The target is 2-amino-4-hydroxy-6-hydroxymethyldihydropteridine pyrophosphokinase from Gammaproteobacteria.

Target sequence: MTRAFIGLGSNQGDSHELLDRALAELAELPRSVLVRCSPRYWTAPVGDADQPEFLNAVAELDTALEPLELLGRMQRIENDLGRARDPDRRWGPRTIDLDLLLFGHAVIRHADLVVPHPRMARRAFVLKPLADLVPRLEVPGLARVVELLDALDAGGVRCAQPDASEKGA

Starting minibinder sequence: SERERSEREMREAAEEYEGRFEELRERGGVSNEEIQALRWEYKRELRRIYAEMPSEEGDRIWDAAENFLHSWRPR

Here is the predicted structure of the unmutated complex.
């Protein structure tokens, strides 16, 4: 089993529901165990305030899948959750982004996959939830998660607290 | 420089893929599968180019591409 970290993001449709469904699909992956998920965070879209805020989280997965097979299954989850779910409606704005951030200690530079994710060290909306799970984890070729986070301006990343719409709402 | 070349390649990819998205919109009757396949192709191309020579300008180009993808609609 290898520890993998997967970034989740959604800014269209019911973002909490989409994250919930993505986590359920990740938990059903073969030869894998969804260990936990970070708190969720709202973040503003970069440079354009005309879009909804993103809801971001990080999932920790223990997996015996190979990295490219895991990536392919993540892409399938994105495709399935991006479909219109109301037969009386055209395609609606439902998107979920899943990004493979880390795969154990691996450094992967493949045409279809780069790990560690090449932008994770520049994204507070990735590093903040990742630090909630593994603050002292060394990102291969870089630094500890908290050190990477401290180097960024995390303004605009705010906790979305799960009691807002996840249960009893 | 290699950085400038990488950044130019990212801008060229953005122009190409935005044009392909516009072609889908003009055509009409676009399936979800077609949209998602093009989104994946574009994101994969940006990741490949960016990883060769990461830069702050590359970050801006990538962020603009993500904004485009999240705002684009078939109509």
């Amino acid at each position: 089993m290898t520890r993998a970290f997967i970034g989740l993001g959604s800014n269209q449709g019911d973002s909490h529901e989409l994250l919930d469904r993505a986590l359920a699909e990740l938990a059903e992956l073969p030869r894998s165990v969804l260990v936990r998920c970070s708190p969720r965070y709202w973040t503003a879209p970069v440079g354009d305030a005309d879009q909804p805020e993103f809801l971001n989280a990080v999932a920790e997965l223990d997996t015996a899948l190979e990295p490219l097979e895991l990536l392919g299954r993540m892409q399938r989850i994105e495709n399935d959750l991006g479909r219109a779910r109301d037969p009386d409606r055209r395609w609606g704005p439902r998107t979920i982004d899943l990004d493979l951030l880390l795969f154990g200690h691996a450094v992967i530079r493949h045409a279809d996959l780069v790990v560690p994710h090449p932008r994770m060290a520049r994204r507070a909306f990735v590093l903040k939830p990742l630090a909630d799970l593994v603050p002292r984890l060394e990102v291969p070729g870089l630094a500890r998660v908290v050190e990477l986070l401290d180097a960024l301006d995390a303004g605009g990343v705010r906790c979305a607290q799960p009691d807002a719409s996840e249960k009893g709402a | 420089s290699e950085r400038e070349r990488s950044e130019r390649e990212m801008r060229e990819a953005a122009e190409e893929y935005e044009g392909r998205f516009e072609e889908l919109r003009e055509r009409g009757g676009v399936s979800n599968e077609e949209i998602q396949a093009l989104r994946w192709e574009y994101k994969r191309e940006l990741r490949r180019i960016y990883a060769e020579m990461p830069s702050e300008e590359g970050d801006r180009i990538w962020d603009a591409a993500e904004n485009f993808l999240h705002s684009w609609r078939p109509r």

All structures here are predicted, and the binding outcomes are computed from them rather than measured.

## Mutant P74Y

Q: What does P74Y, in the binder's C-terminal loop, do to the starting design?

A: Predicted binding is about the same. Pro74 has no steady contact with the target, and the larger tyrosine only grazes the target's Arg90 and Trp91. Binder Ala51 picks up packing against target Pro118, but the starting design remains the current lead.

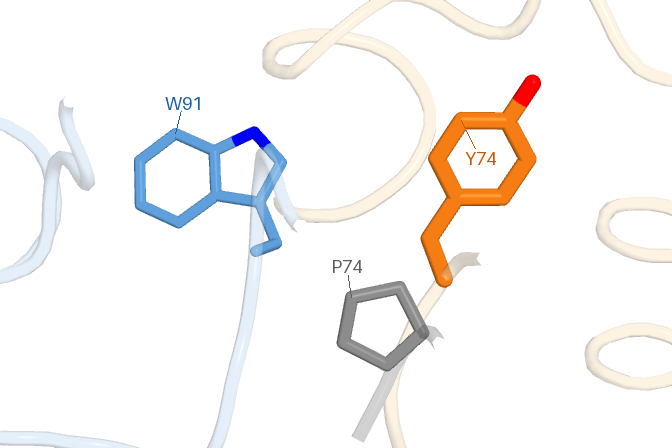
P74Y near target Trp91, with the old side chain in gray, the new one in orange and target residues in blue. Each close-up shows one of several predicted models, with close polar atoms joined by dashes; the text follows the consensus of the predictions, so the two can differ.

## Mutant P74F

Q: What about P74F at the same position?

A: Again, predicted binding hardly changes. Phenylalanine rests against target Arg90, while binder Trp40 switches its hydrogen bond from target Glu78 to Gln75. Neither aromatic ring is kept, and this loop position seems to contribute little.

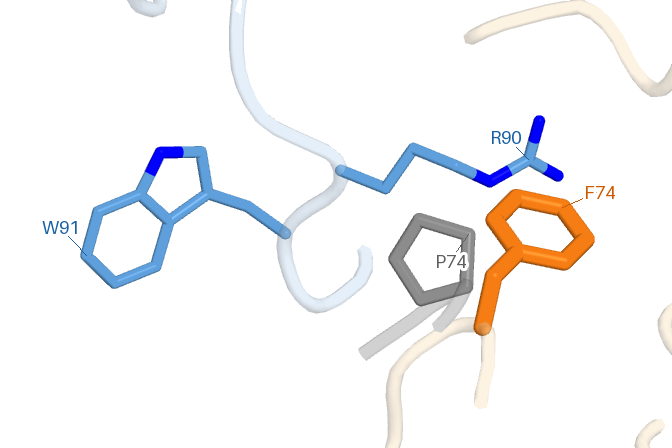
P74F with target Arg90 and Trp91.

## Mutant W40L

Q: How does W40L, in the binder's second helix, fare?

A: Predicted binding is much weaker. Trp40 lies against target Gln75 and hydrogen-bonds to Glu78, whereas the mutant cannot be placed on the target with confidence. Leucine is hydrophobic too, but it lacks the broad ring and the hydrogen-bond donor, either of which may matter. Trp40 stays.

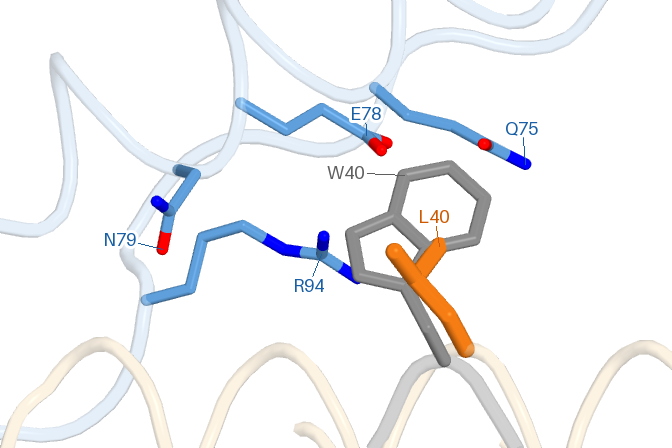
W40L with target Gln75, Glu78, Asn79 and Arg94.

## Mutant Q36M

Q: What follows from Q36M, one turn earlier in that helix?

A: Predicted binding is stronger. Gln36 only brushes the target's Asn79 and Gly82, while methionine packs against Glu78. A flexible nonpolar side chain can cover the carbon stem of a glutamate, which may explain the gain. This mutant becomes the current lead.

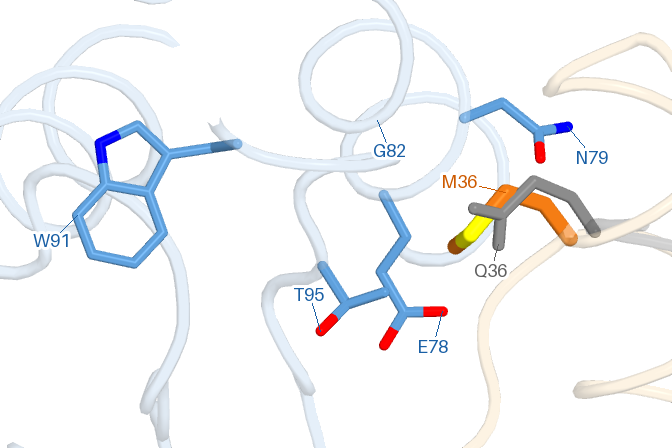
Q36M with target Glu78, Asn79, Gly82, Trp91 and Thr95.

## Mutant E66P

Q: What happens with E66P in the binder's third helix?

A: The result is far weaker predicted binding. Glu66 forms a salt bridge with target Arg123, and the mutant has no reliable binding pose. Proline removes the charge and also lacks the backbone NH that a helix needs, so a distorted helix may be the cause. The substitution is dropped.

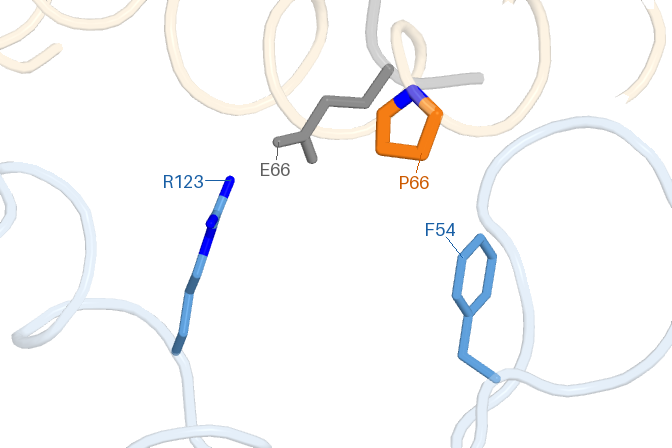
E66P with target Phe54 and Arg123.

## Mutant N32G

Q: Does N32G, near the start of the binder's second helix, make a difference?

A: Predicted binding stays level with the current lead. Asn32 hydrogen-bonds to the backbone of target Gly82 and leans on Arg83, while glycine makes only glancing contact with Trp91. The asparagine's contacts therefore appear dispensable, but the substitution offers no advantage and is not kept.

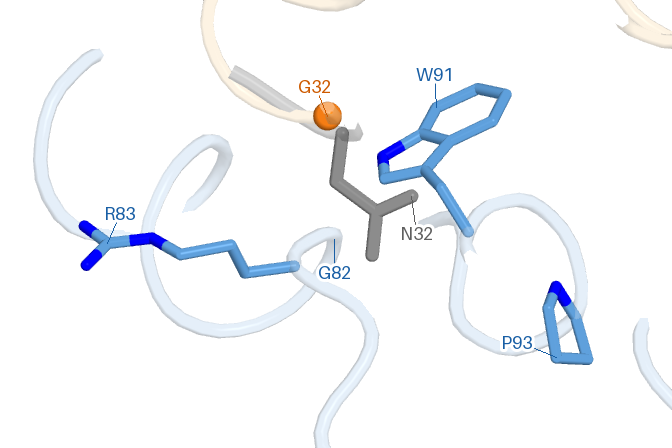
N32G with target Gly82, Arg83, Trp91 and Pro93.

## Mutant W40D

Q: How does the second helix respond to W40D?

A: Predicted binding becomes much weaker. In the current lead, Trp40 covers the target's Gln75, Glu78 and Asn79 and donates a hydrogen bond to Glu78. With aspartate, no dependable pose emerges. Its negative charge may repel Glu78, but the similar result with leucine points to loss of the tryptophan itself, which is retained.

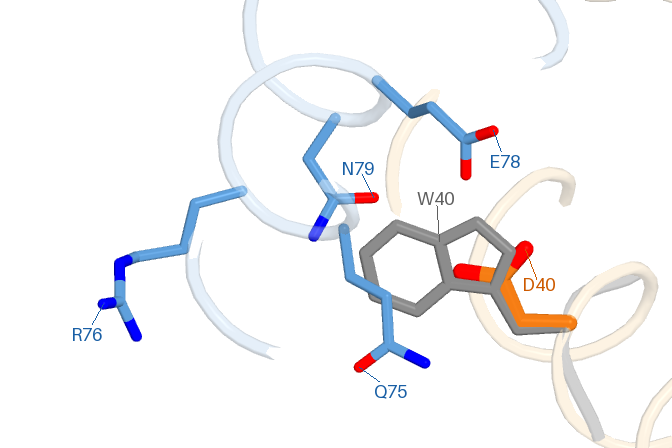
W40D laid onto the earlier design's pose, with target Gln75, Arg76, Glu78 and Asn79.

## Mutant R47Q

Q: What is the effect of R47Q, further along the binder's second helix?

A: There is no clear change in predicted binding. Glutamine gives up the arginine's salt bridge to target Asp99 and its contacts with His117. It preserves the hydrogen bond to the Val114 backbone and the packing on Val114 and Pro118, and binder Asn32 now meets target Trp91. These contacts may make the charge unnecessary. The current lead keeps Arg47.

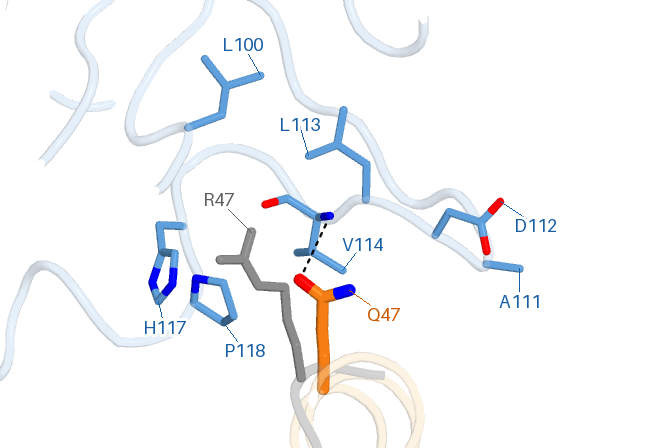
R47Q with target residues including Val114, His117 and Pro118.

## Mutant D63E

Q: What does D63E do in the binder's third helix?

A: It makes predicted binding far weaker. Asp63 sits against target Val46 and forms a salt bridge with Arg119, but the mutant's placement is uncertain. Glutamate has the same charge and is one methylene longer, which suggests that this site demands a precise reach. Asp63 stays.

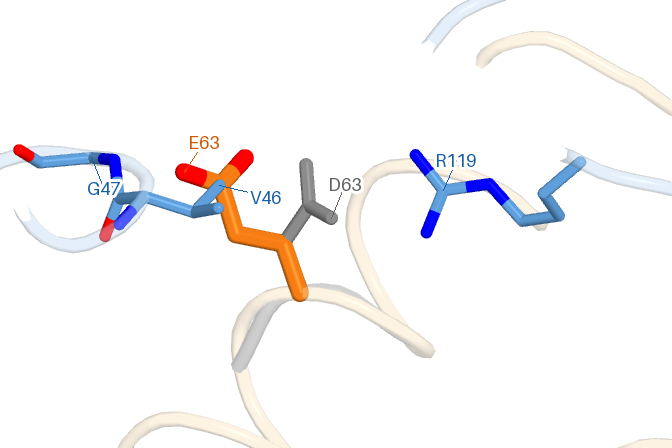
D63E laid onto the earlier design's pose, with target Val46, Gly47 and Arg119.

## Mutant D59M

Q: And D59M, one turn earlier?

A: Predicted binding is much weaker. Asp59 packs against the target's Arg119 and Arg122 and forms salt bridges with both, while methionine preserves only the packing. Binder Asp63 also loses touch with target Val46, though binder Met36 gains contact with target Gly82. Charge pairing is probably what these arginines need, and the mutant is set aside.

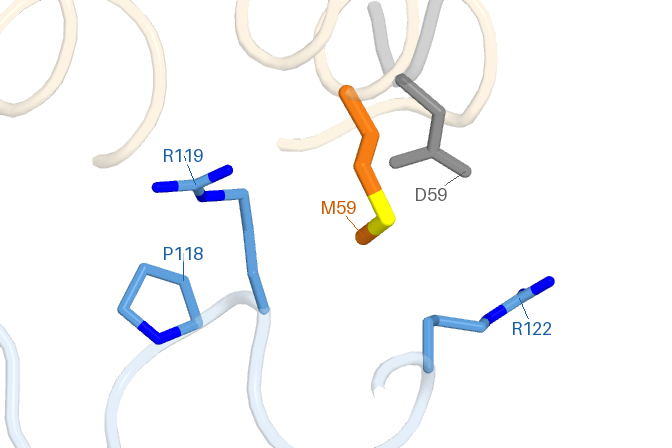
D59M with target Pro118, Arg119 and Arg122.

## Mutant E33V

Q: How does E33V, early in the binder's second helix, compare with the current lead?

A: Its predicted binding is far weaker. Glu33 makes a salt bridge with target Arg83, whereas the short, uncharged valine has no lasting contact with the target. The lost ion pair is the likely reason, so Glu33 remains.

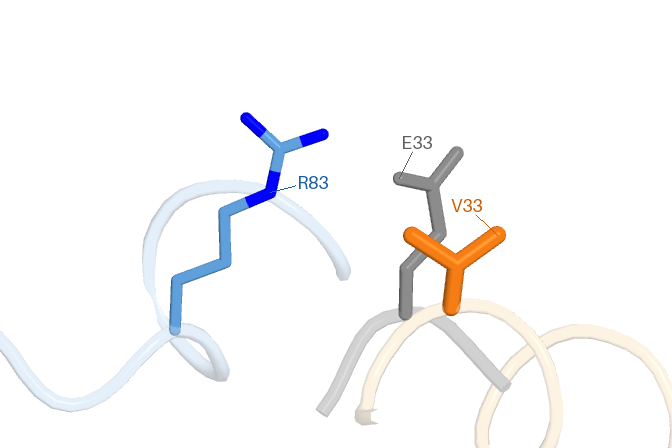
E33V with target Arg83.

## Mutant N32H

Q: What comes of N32H, next door?

A: Stronger predicted binding makes this mutant the current lead. In place of asparagine's hydrogen bond to the target's Gly82 backbone, histidine bonds to both the backbone and side chain of Asn79. It packs against Asn79, Gly82, Arg83 and Trp91, and binder Ile35 also reaches target Trp91. Since glycine matched asparagine, the gain probably comes from what the ring adds: a flat surface that can also hydrogen-bond.

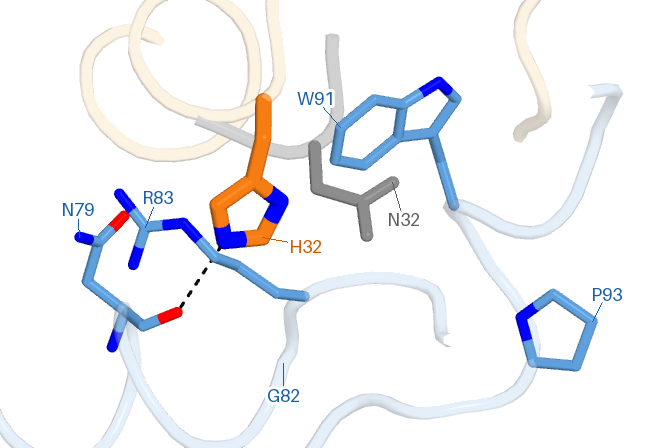
N32H with target Asn79, Gly82, Arg83, Trp91 and Pro93.

## Mutant S55R

Q: What happens with S55R, in the loop between the binder's second and third helices?

A: Predicted binding is much weaker. Ser55 scarcely contacts target Arg122, while the new arginine lies near target Arg109, and the binder shifts. Binder His32, Trp40 and Arg44 lose contacts with the target's Asn79 or Asp112, as binder His32, Arg48 and Tyr50 form new ones with target Gly82, Ala111 and Arg109, respectively. Repulsion between positive charges may drive this rearrangement. Ser55 stays.

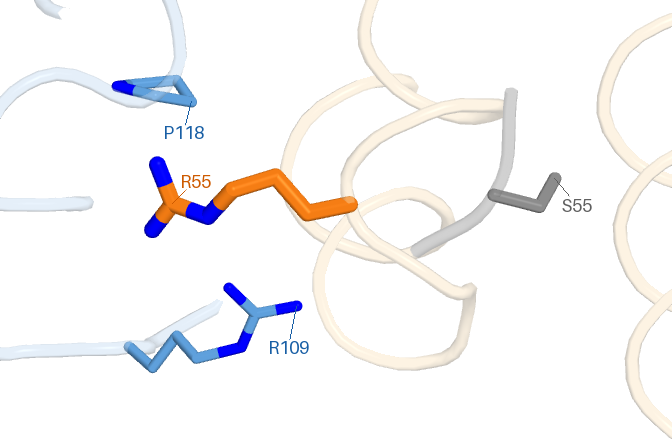
S55R with target Arg109 and Pro118, showing the old binder laid onto the new pose.

## Mutant W62D

Q: Where does W62D, in the binder's third helix, leave the design?

A: Predicted binding is stronger, and the mutant takes over as the current lead. Trp62 lies against the target's His117, Pro118 and Arg119. Aspartate still touches Arg119 and forms salt bridges with Arg119 and Arg123.

There are apparent costs. Binder Glu66 now sits near the like charge of target Asp97, binder His32 and Ile35 stop packing on target Trp91, and binder Arg47 stops packing on target Val114. Complementing the arginines seems to outweigh these changes.

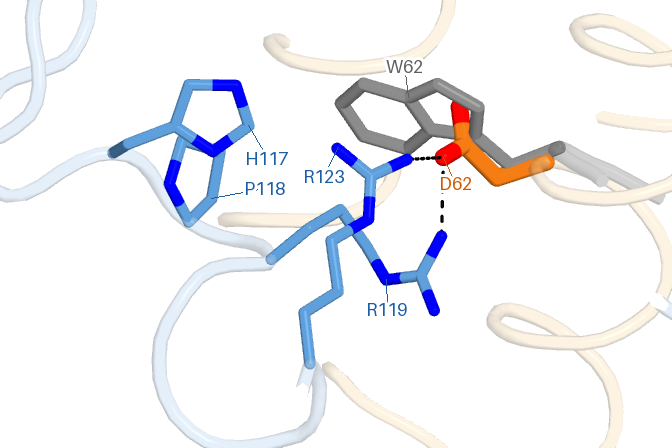
W62D with target His117, Pro118, Arg119 and Arg123.

## Mutant E33M

Q: What does E33M do in the binder's second helix?

A: It leaves predicted binding far weaker. The salt bridge from Glu33 to target Arg83 disappears, methionine only skims target Asn79, and binder Arg73 loses contact with target Trp91. With long methionine faring like short valine, the negative charge looks more important than length. The substitution is not kept.

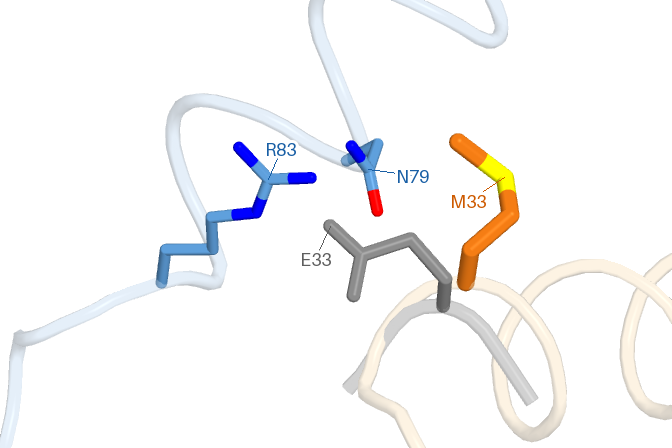
E33M with target Asn79 and Arg83.

## Mutant N67D

Q: How does N67D, in the binder's third helix, turn out?

A: Predicted binding is much weaker. Asn67 hydrogen-bonds to the backbone of target Val46, and its own backbone bonds to target Gln51. The mutant yields no trustworthy pose. Aspartate is similar in shape but cannot donate a side-chain hydrogen bond, so it may leave a negative charge facing a backbone carbonyl. Asn67 stays.

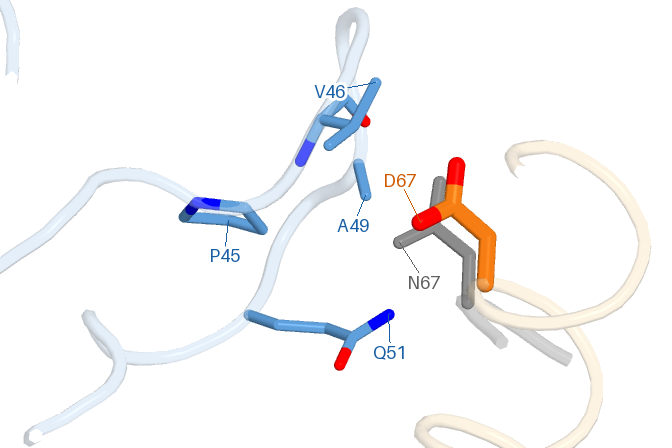
N67D laid onto the earlier design's pose, with target Pro45, Val46, Ala49 and Gln51.

## The final design

The best design carries Q36M, N32H and W62D. Its predicted binding is far stronger than that of the starting design, and its interface is modelled with confidence.

Final sequence: SERERSEREMREAAEEYEGRFEELRERGGVSHEEIMALRWEYKRELRRIYAEMPSEEGDRIDDAAENFLHSWRPR

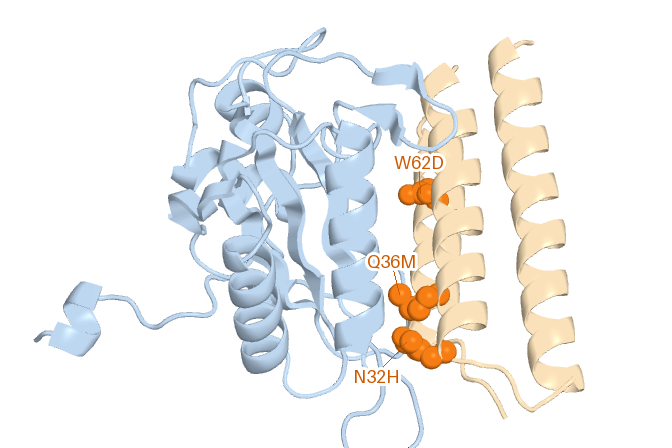
The final complex, with the target in pale blue, the binder in pale orange and the side chains that differ from the start as orange spheres.

## What this target wants from a binder

The predictions favor acidic side chains facing the target's arginines. On the binder's third helix, Asp59, Asp62 and Asp63 engage target Arg119, with Asp59 also reaching Arg122 and Asp62 reaching Arg123. On the second helix, Glu33 pairs with target Arg83.

Along the target helix bearing Gln75, Glu78 and Asn79, the predictions favor packing combined with hydrogen bonding, supplied by binder Trp40, Met36 and His32. Binder Asn67 appears to need its neutral amide beside the target's Val46 backbone.

Binder Arg39, Lys43 and His70 engage target Asp97, binder Arg44 pairs with target Asp112, and binder Tyr50 rests on target Pro118 and Arg119, although none of these positions was varied. The binder tolerates glutamine at 47 and aromatic rings at 74 without predicted gain.

The predictions argue against shrinking the binder's Trp40, neutralizing Glu33 or Asp59, placing arginine at 55 or putting proline at 66. Even conservative-looking substitutions are disfavored where the fit seems exact, as with lengthening Asp63 or adding a charge at Asn67.